# A nanobody against the strand edge and arginine-rich helix of LSm1

This site on LSm1, a U6 snRNA-associated Sm-like protein from Chlorophyta, posed a mixed chemical problem. A helix presented arginines interspersed with hydrophobic side chains, while a neighboring strand exposed backbone groups available for hydrogen bonding. A binder had to accommodate charge, nonpolar surface and backbone geometry together. All structures and binding outcomes here were computed from modelled interfaces, and none was measured.

Target sequence: MAAVPLGAGAGAPPAPPQLDYPPPGTALVEELDKKLLIQLRDGRKIIGVLRSFDQFANLVLEEAVERIIVGAQYSDIPLGMYLLRGENLVLMGQLDPNHEAPPGMRLVAEPVIREALRAEREEARLRGTMRARFDFLEME

Starting nanobody (VHH) sequence: QVQLVESGGGLVRTGGSLRLSCAASGSISRISNMKWYRQAPGLQREWIATIMTSGRTTYASSVEGRFTGSRENEETVYLYLNNLEPEDTAVYYCEVFDYGEGEEYWGQGTQVTVSS

In silico complex, binder last:
Amino acid sequence: MAAVPLGAGAGAPPAPPQLDYPPPGTALVEELDKKLLIQLRDGRKIIGVLRSFDQFANLVLEEAVERIIVGAQYSDIPLGMYLLRGENLVLMGQLDPNHEAPPGMRLVAEPVIREALRAEREEARLRGTMRARFDFLEME
Amino acid sequence: QVQLVESGGGLVRTGGSLRLSCAASGSISRISNMKWYRQAPGLQREWIATIMTSGRTTYASSVEGRFTGSRENEETVYLYLNNLEPEDTAVYYCEVFDYGEGEEYWGQGTQVTVSS
Repeated sequence: MAAVPLGAGAGAPPAPPQLDYPPPGTALVEELDKKLLIQLRDGRKIIGVLRSFDQFANLVLEEAVERIIVGAQYSDIPLGMYLLRGENLVLMGQLDPNHEAPPGMRLVAEPVIREALRAEREEARLRGTMRARFDFLEME
Repeated sequence: QVQLVESGGGLVRTGGSLRLSCAASGSISRISNMKWYRQAPGLQREWIATIMTSGRTTYASSVEGRFTGSRENEETVYLYLNNLEPEDTAVYYCEVFDYGEGEEYWGQGTQVTVSS
């Protein structure tokens, strides 16, 4: 029996998880009122302050934004109060309020990130077209 | 593919009110933020409001206090136009941007005419 820790413990080793660990799977309660960065199953990144949750990890985030990243630029698109379905949650972490962006990335306004997305899409389209034509010529 | 349809425009007198609506439809689009723009004859299109999924709305200074946005559901938003002036005469458009595809979608517009 693992729970004879002190009495049986004259010669028995203590149960390590009972003595020195916080419980595994820290409860969402510890994340309340903290600014979180969340990645969804579809790849979207949501940042917001956790205000409530339920047993299925459905979250209510306040002052939420969606972070859009293109190259080294990013923009945070306001969503307001956001209900996040737990089934879409992939990753979650606290965001340091004093270091919101990773090193090397620049915050830009929404019109700038829209233009960056359009440029990225056009470049990918042209690159795909050139690759297909180049492959065709090599096969001949 | 998103389709946007505005409605609710019309002719009103100065000081009058209108309610515009924008309904999104199409192949699975769910609109998180929806924006209202207007274009008066001979002028450039002007942003006037952004309505978030929560219903929270931000406004251009030119309409703040007179216009109110609201969200009925994921696919339908309203713009309440109050204390209308002749300078508010324009075609009003709703717009959404798909950040995954880099595509913007516009409705056909609804005409608002404010007479003296």

Numbering runs sequentially along each chain and follows no antibody scheme. Each round placed one or two swaps in the parent, meaning the best design up to that point.

## The helix face and CDR3

In the starting model, the nanobody's CDR3 lay against the target helix, with Glu95, Glu103 and Glu104 forming salt bridges to the target's Arg114, Arg121 and Arg118, respectively.

Round 1 swapped phenylalanine 97 to tryptophan and glycine 102 to threonine. Phe97 had packed against the target's Arg114 and Leu117, while Gly102 only grazed Leu117, Arg118 and Arg121. The variant's predicted affinity decreased, and both swaps were dropped. Trp97 met Arg114 and Arg118 but left Leu117, and Thr102 rested on Leu117 and Arg121. The binder's Tyr99 lost its packing and hydrogen bond with Arg114. The added bulk may have disturbed the loop's fit, though neither swap was tested alone.

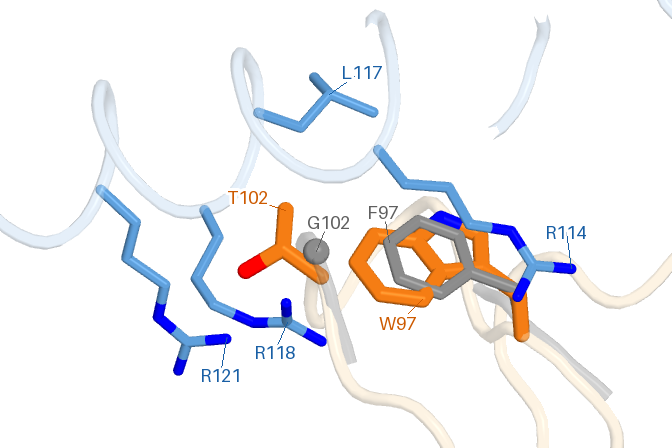
Phenylalanine 97 to tryptophan and glycine 102 to threonine near the target's Arg114, Leu117, Arg118 and Arg121, with old side chains gray, new ones orange and target residues blue. The close-ups each come from a single predicted structure, whose polar contacts are dashed; the description keeps to bonds found in a majority of the models.

## CDR1, CDR2 and the strand edge

Round 2 swapped isoleucine 28 to leucine, at a CDR1 position with no persistent target contact. With leucine in place, predicted affinity held, and the parent was retained. Leu28 also stayed off the target, which probably explained why the isomers were interchangeable. The binder's Ser54 gained a hydrogen bond to the backbone of the target's Leu79, without evident benefit.

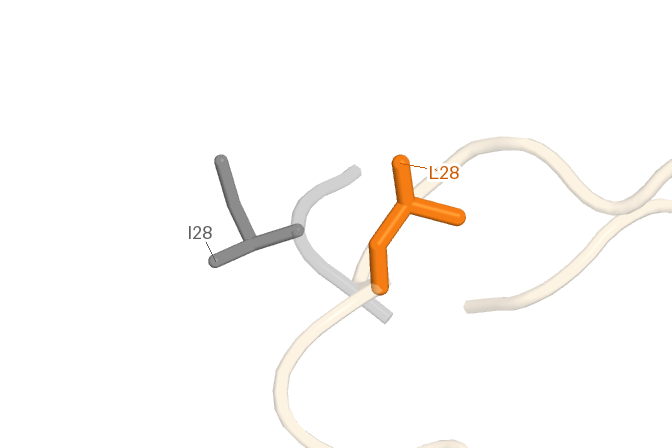
Isoleucine 28 to leucine, with the old binder overlaid on the new pose and no target residue near enough to draw.

Round 3 swapped isoleucine 31 to histidine, again in CDR1 and again replacing a residue with no lasting hold on the target. The prediction was strongly unfavorable for binding. The variant could not be placed reliably on the target and was discarded. The contacts did not explain so large a loss.

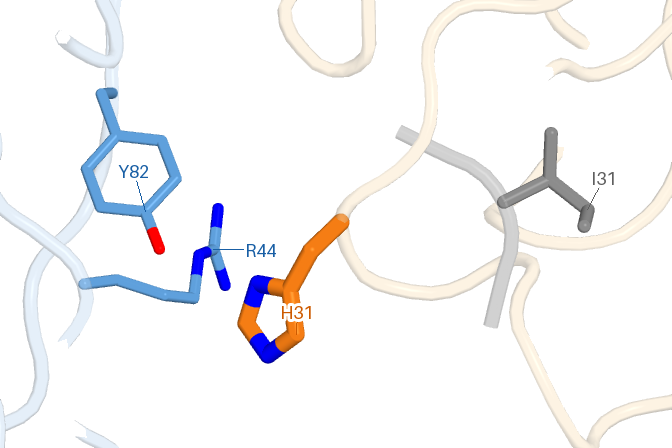
Isoleucine 31 to histidine, overlaid on the parent's pose near the target's Arg44 and Tyr82.

Round 4 swapped asparagine 33 to alanine. This CDR1 asparagine had hydrogen-bonded to the backbone of the target's Pro78. The variant was predicted to be a far weaker binder than the parent and was set aside. No dependable binding geometry emerged. Alanine's methyl group cannot donate a hydrogen bond, so the swap likely removed an anchor on the strand.

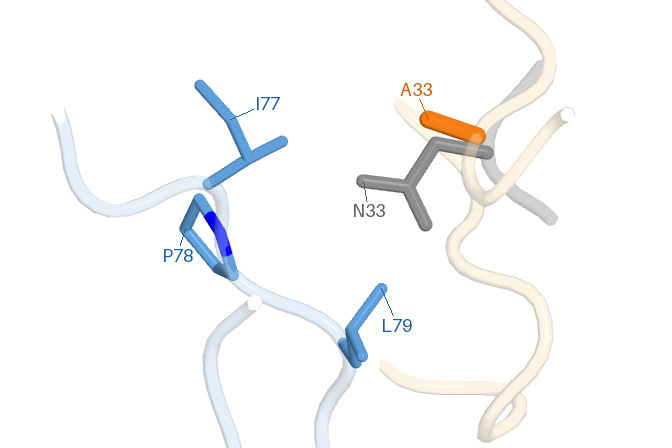
Asparagine 33 to alanine, overlaid on the parent's pose beside the target's Ile77, Pro78 and Leu79.

Round 5 swapped serine 54 to glycine in CDR2, where the serine had sat against the target's Gly80 and Met81. In the model, glycine appeared favorable to binding, and this variant became the parent. Gly54 made a backbone-to-backbone hydrogen bond with the target's Leu79, and the binder's Thr53 now packed against the target's Tyr82. Replacing serine may have let the loop settle into better register with the strand.

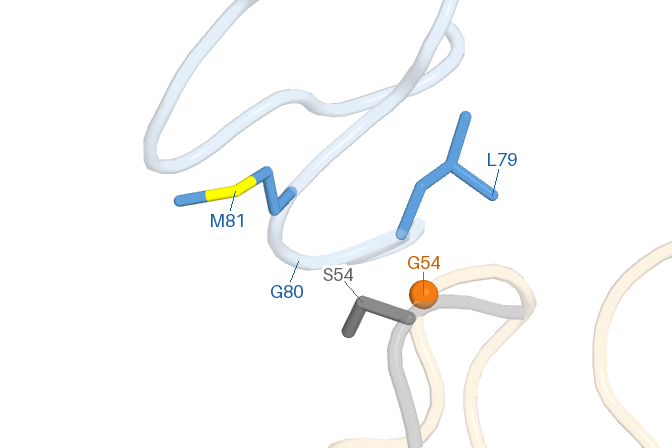
Serine 54 to glycine beside the target's Leu79, Gly80 and Met81.

## The interface rim and the aromatic center

Round 6 swapped glycine 100 to aspartate and glutamate 101 to tyrosine at the CDR3 tip. In the new parent, the Gly100 backbone hydrogen-bonded to the target's Arg121, which Glu101 only brushed. Computed against the parent, the outcome was flat, and neither swap was kept. Both new residues made only glancing contact with Arg121. Losing the backbone bond at no net cost suggested that it contributed little.

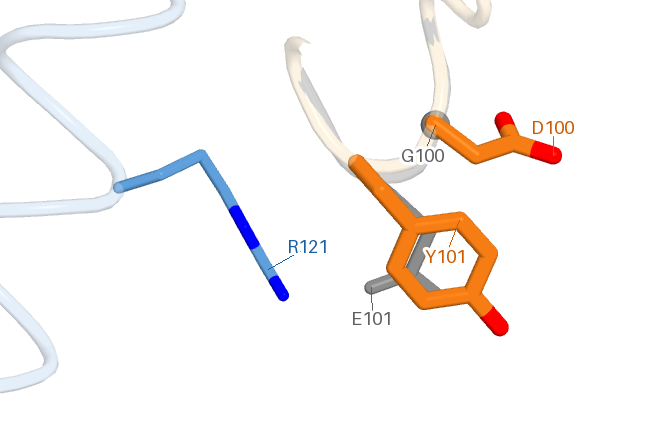
Glycine 100 to aspartate and glutamate 101 to tyrosine near the target's Arg121.

Round 7 swapped isoleucine 31 to histidine again, now in the Gly54 parent, where Ile31 still lacked a consistent target contact. The variant's predicted affinity was maintained, so the parent stayed. His31 packed against the target's Tyr82 without a net gain. The contrast with round 3 suggested that tolerance for histidine depended on how CDR2 was seated, although variability in the modelling could also have contributed.

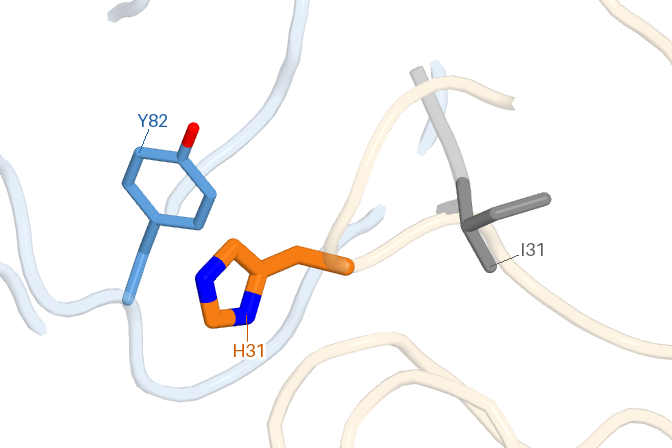
Isoleucine 31 to histidine near the target's Tyr82, with the old binder overlaid on the new pose.

Round 8 swapped phenylalanine 97 to glycine and tyrosine 99 to histidine. Phe97 had covered the target's Arg114 and Leu117. Tyr99 had packed against Ile68, Ile77, Glu110, Arg114 and Leu117, and hydrogen-bonded to Glu110 and Arg114. With both swaps in the binder, predicted affinity fell steeply, and they were dropped. The model found no convincing pose. Removing one ring and making the other smaller and more polar probably stripped away the hydrophobic center of the interface, though the cost could not be divided between them.

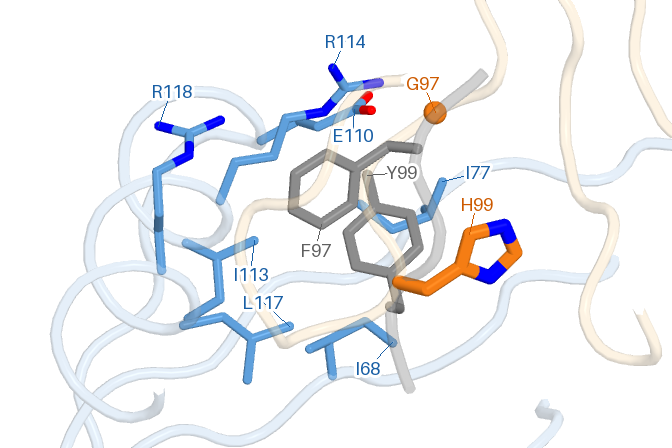
Phenylalanine 97 to glycine and tyrosine 99 to histidine, overlaid on the parent's pose among the target's Ile68, Ile77, Glu110, Arg114 and Leu117.

Round 9 swapped glycine 100 to glutamate, at the position whose backbone bonded to the target's Arg121. The swap had no appreciable predicted effect and was not kept. Glu100 formed no stable target contact despite the nearby positive charge. An exposed acid may gain little over remaining hydrated unless it is held against its partner.

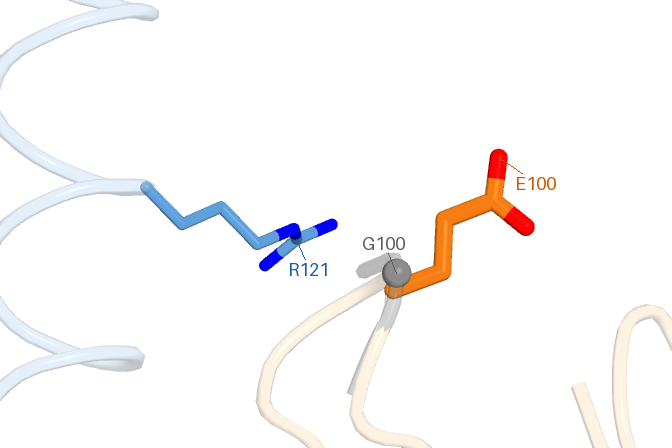
Glycine 100 to glutamate near the target's Arg121.

Round 10 swapped phenylalanine 97 to glutamine and glycine 102 to tryptophan. The ring had rested on the target's Arg114 and Leu117, and the glycine had skimmed Leu117, Arg118 and Arg121. This variant was modelled as a much weaker binder than the parent and was discarded. Its placement was uncertain. A polar amide may have covered Leu117 poorly, the indole may have crowded the helix, or both.

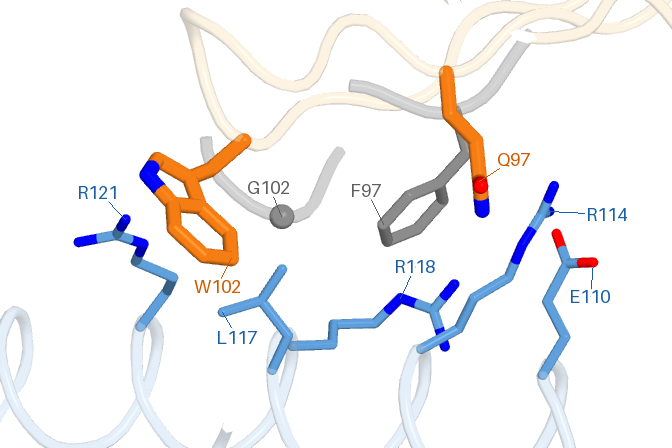
Phenylalanine 97 to glutamine and glycine 102 to tryptophan, overlaid on the parent's pose along the target's Arg114, Leu117, Arg118 and Arg121.

## Charge and packing across the helix and strand

Round 11 swapped methionine 52 to lysine and glutamate 104 to tryptophan. Met52, in CDR2, had packed against the target's Pro78 and Leu79, and Glu104 had formed a salt bridge with Arg118. The pair appeared highly unfavorable to predicted binding and was dropped. No reliable complex was obtained. A charge on the nonpolar strand patch and a lost ion pair at the helix were both plausible causes.

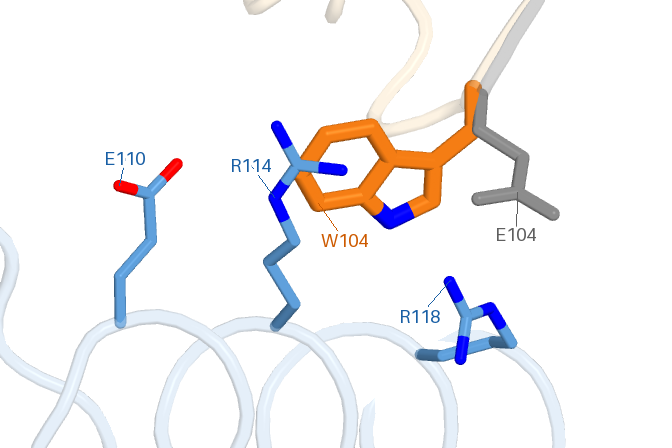
Glutamate 104 to tryptophan, overlaid on the parent's pose near the target's Glu110, Arg114 and Arg118.

Round 12 swapped threonine 53 to arginine and glutamate 95 to arginine. Thr53 had lain against the target's Tyr82, and Glu95 had paired with Arg114. Computed against the parent, the outcome was strongly negative, and the parent stood. The binding mode was unresolved. Arg95 would have replaced attraction to Arg114 with repulsion, while Arg53 might have crowded the strand or been repelled by the target's Arg44.

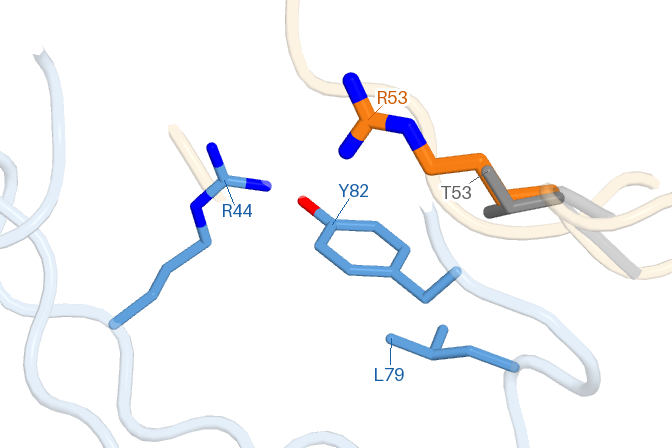
Threonine 53 to arginine, overlaid on the parent's pose near the target's Arg44, Leu79 and Tyr82.

Round 13 swapped glutamate 95 to arginine and glycine 100 to threonine, altering the residues that bonded to the target's Arg114 and Arg121, respectively. The variant's predicted affinity decreased sharply, and it was set aside. Again there was no trustworthy pose. Position 100 had tolerated other side chains, so the charge reversal shared with round 12 was the likelier cause, though it was never isolated.

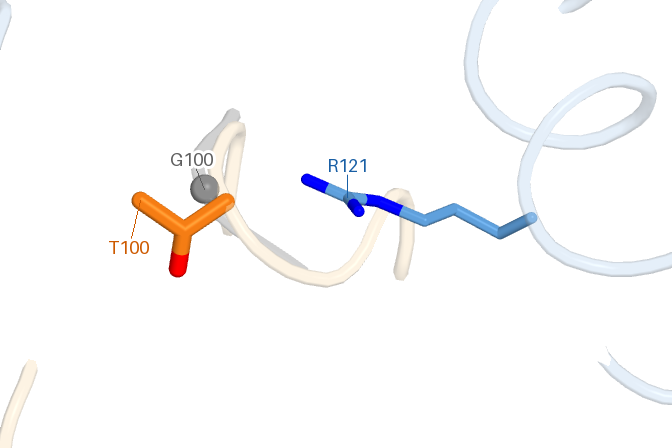
Glycine 100 to threonine, overlaid on the parent's pose near the target's Arg121.

Round 14 swapped tyrosine 99 to phenylalanine, removing the hydroxyl from a residue that lay against the target's Ile68, Ile77 and Leu117 and bonded to Glu110 and Arg114. With phenylalanine there, predicted affinity held, and the parent kept its tyrosine. Phe99 still packed against Ile68, Ile77, Glu110 and Leu117, but lost the hydrogen bonds and the Arg114 contact. The binder's Glu104 gained a salt bridge with Arg114. The ring seemed to matter more than the hydroxyl, although the new ion pair may have compensated.

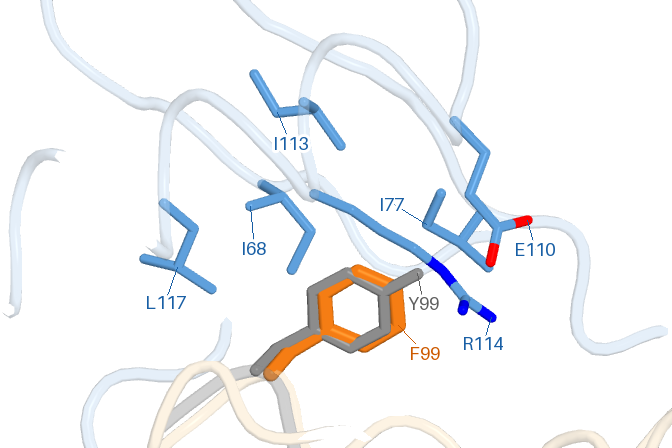
Tyrosine 99 to phenylalanine among the target's Ile68, Ile77, Glu110, Ile113, Arg114 and Leu117.

Round 15 swapped glycine 100 to tyrosine and glutamate 104 to tryptophan, replacing the backbone partner of the target's Arg121 and the acidic partner of Arg118. The prediction for the pair was very unfavorable, and neither was kept. The model could not settle on a pose. As in round 11, loss of the Glu104 salt bridge was a reasonable suspect, but the bulk of either new ring could also have interfered.

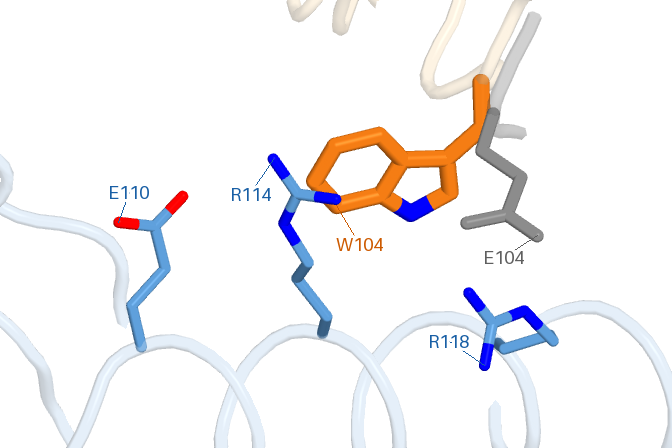
Glutamate 104 to tryptophan, overlaid on the parent's pose near the target's Glu110, Arg114 and Arg118.

Round 16 swapped methionine 52 to arginine and glycine 100 to aspartate. Met52 had covered the target's Pro78 and Leu79, and the Gly100 backbone had bonded to Arg121. The variant was predicted to bind far more weakly than the parent and was dropped. Arg52 still packed against Pro78 and Leu79, and Asp100 kept the backbone bond, so lost contacts did not explain the result. Since Asp100 had been tolerated in round 6, the likelier cost was pressing a charged side chain against a nonpolar patch.

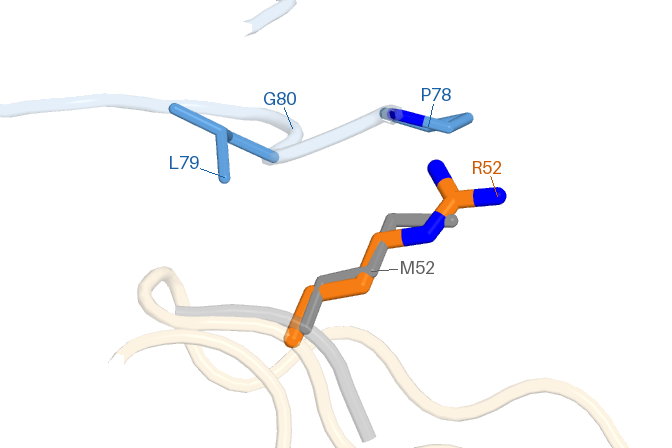
Methionine 52 to arginine beside the target's Pro78, Leu79 and Gly80.

## The loop backbones and the strand edge

Round 17 swapped asparagine 33 to glycine and glycine 102 to glutamate. Asn33 had bonded to the backbone of the target's Pro78, while Gly102 lay lightly against Leu117, Arg118 and Arg121. The combination appeared very unfavorable to binding in the model and was discarded. No credible pose remained. Losing the Asn33 amide echoed round 4 and might have sufficed, though Glu102 could have added to the cost.

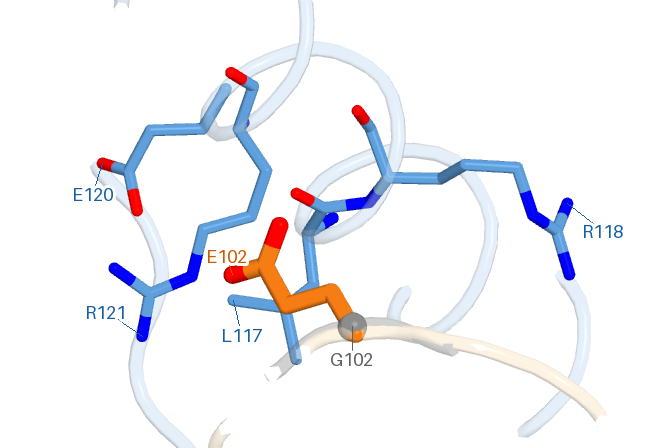
Glycine 102 to glutamate, overlaid on the parent's pose near the target's Leu117, Arg118, Glu120 and Arg121.

Round 18 swapped methionine 34 to phenylalanine and glycine 54 to leucine. Met34, in CDR1, had no regular target contact, and Gly54 had shared a backbone hydrogen bond with the target's Leu79. Computed against the parent, the outcome was positive for binding, and both swaps were carried forward. Phe34 stayed off the target, while Leu54 packed against the target's Met81. The backbone-to-backbone bond with Leu79 passed to the binder's Thr53, which also gained side-chain hydrogen bonds to the Leu79 and Met81 backbones. Nonpolar packing and a better-seated CDR2 may explain the gain, but Phe34 could have helped indirectly from within the nanobody. Small size was evidently not required at position 54.

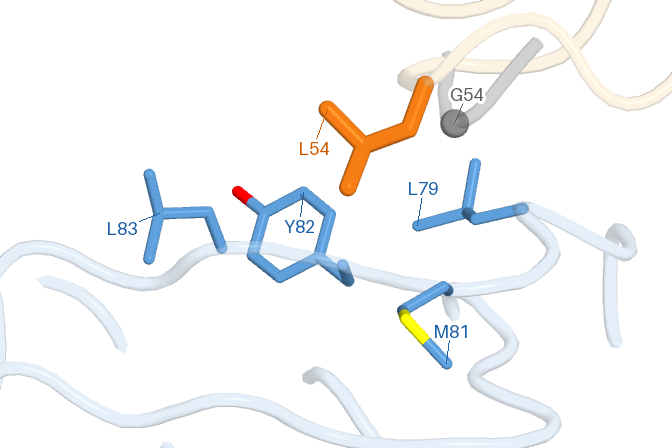
Glycine 54 to leucine beside the target's Leu79, Met81, Tyr82 and Leu83.

## The assembled interface

The round 18 variant was the best design overall. It differed from the start by methionine 34 to phenylalanine and serine 54 to leucine, the latter by way of glycine. It had a confidently modelled interface and was predicted to bind far better than the starting nanobody.

Final sequence: QVQLVESGGGLVRTGGSLRLSCAASGSISRISNFKWYRQAPGLQREWIATIMTLGRTTYASSVEGRFTGSRENEETVYLYLNNLEPEDTAVYYCEVFDYGEGEEYWGQGTQVTVSS

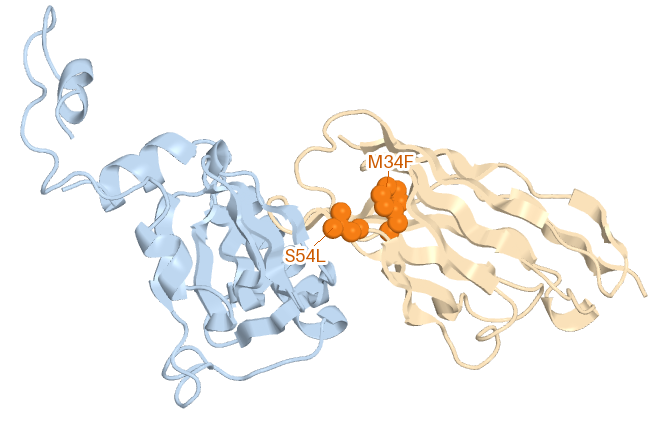
The whole final complex, with the target pale blue, the binder pale orange and side chains that differ from the start as orange spheres.

Along the target strand, the predictions favored a side-chain hydrogen-bond donor at binder position 33 for the Pro78 backbone, and an uncharged, hydrophobic residue such as Met52 over Pro78 and Leu79. Both gains came with changes at position 54 and closer engagement of Thr53. The best arrangement had Thr53 bonded to the strand backbone and Leu54 against the target's Met81, with Phe34 present but of unproven benefit.

At the helix, the predictions favored keeping the binder's Phe97 over Arg114 and Leu117, and tyrosine or phenylalanine at position 99 against Ile68, Ile77 and Leu117. They also favored acids at binder positions 95 and 104, facing Arg114 and Arg118, though the evidence for those acids and for Phe97 came from paired swaps. The binder's Lys35 paired with the target's Glu110 while sitting near the like charge of Arg114, and was never varied.

The changes to avoid, on these predictions, were removing the Asn33 amide, placing positive charge at positions 52 or 95, stripping the aromatic center and replacing Glu104 with a bulky neutral ring. Every variant with a side chain at position 102 also fared worse, although each carried a second swap. Acids placed at position 100, near the target's Arg121, brought no predicted gain.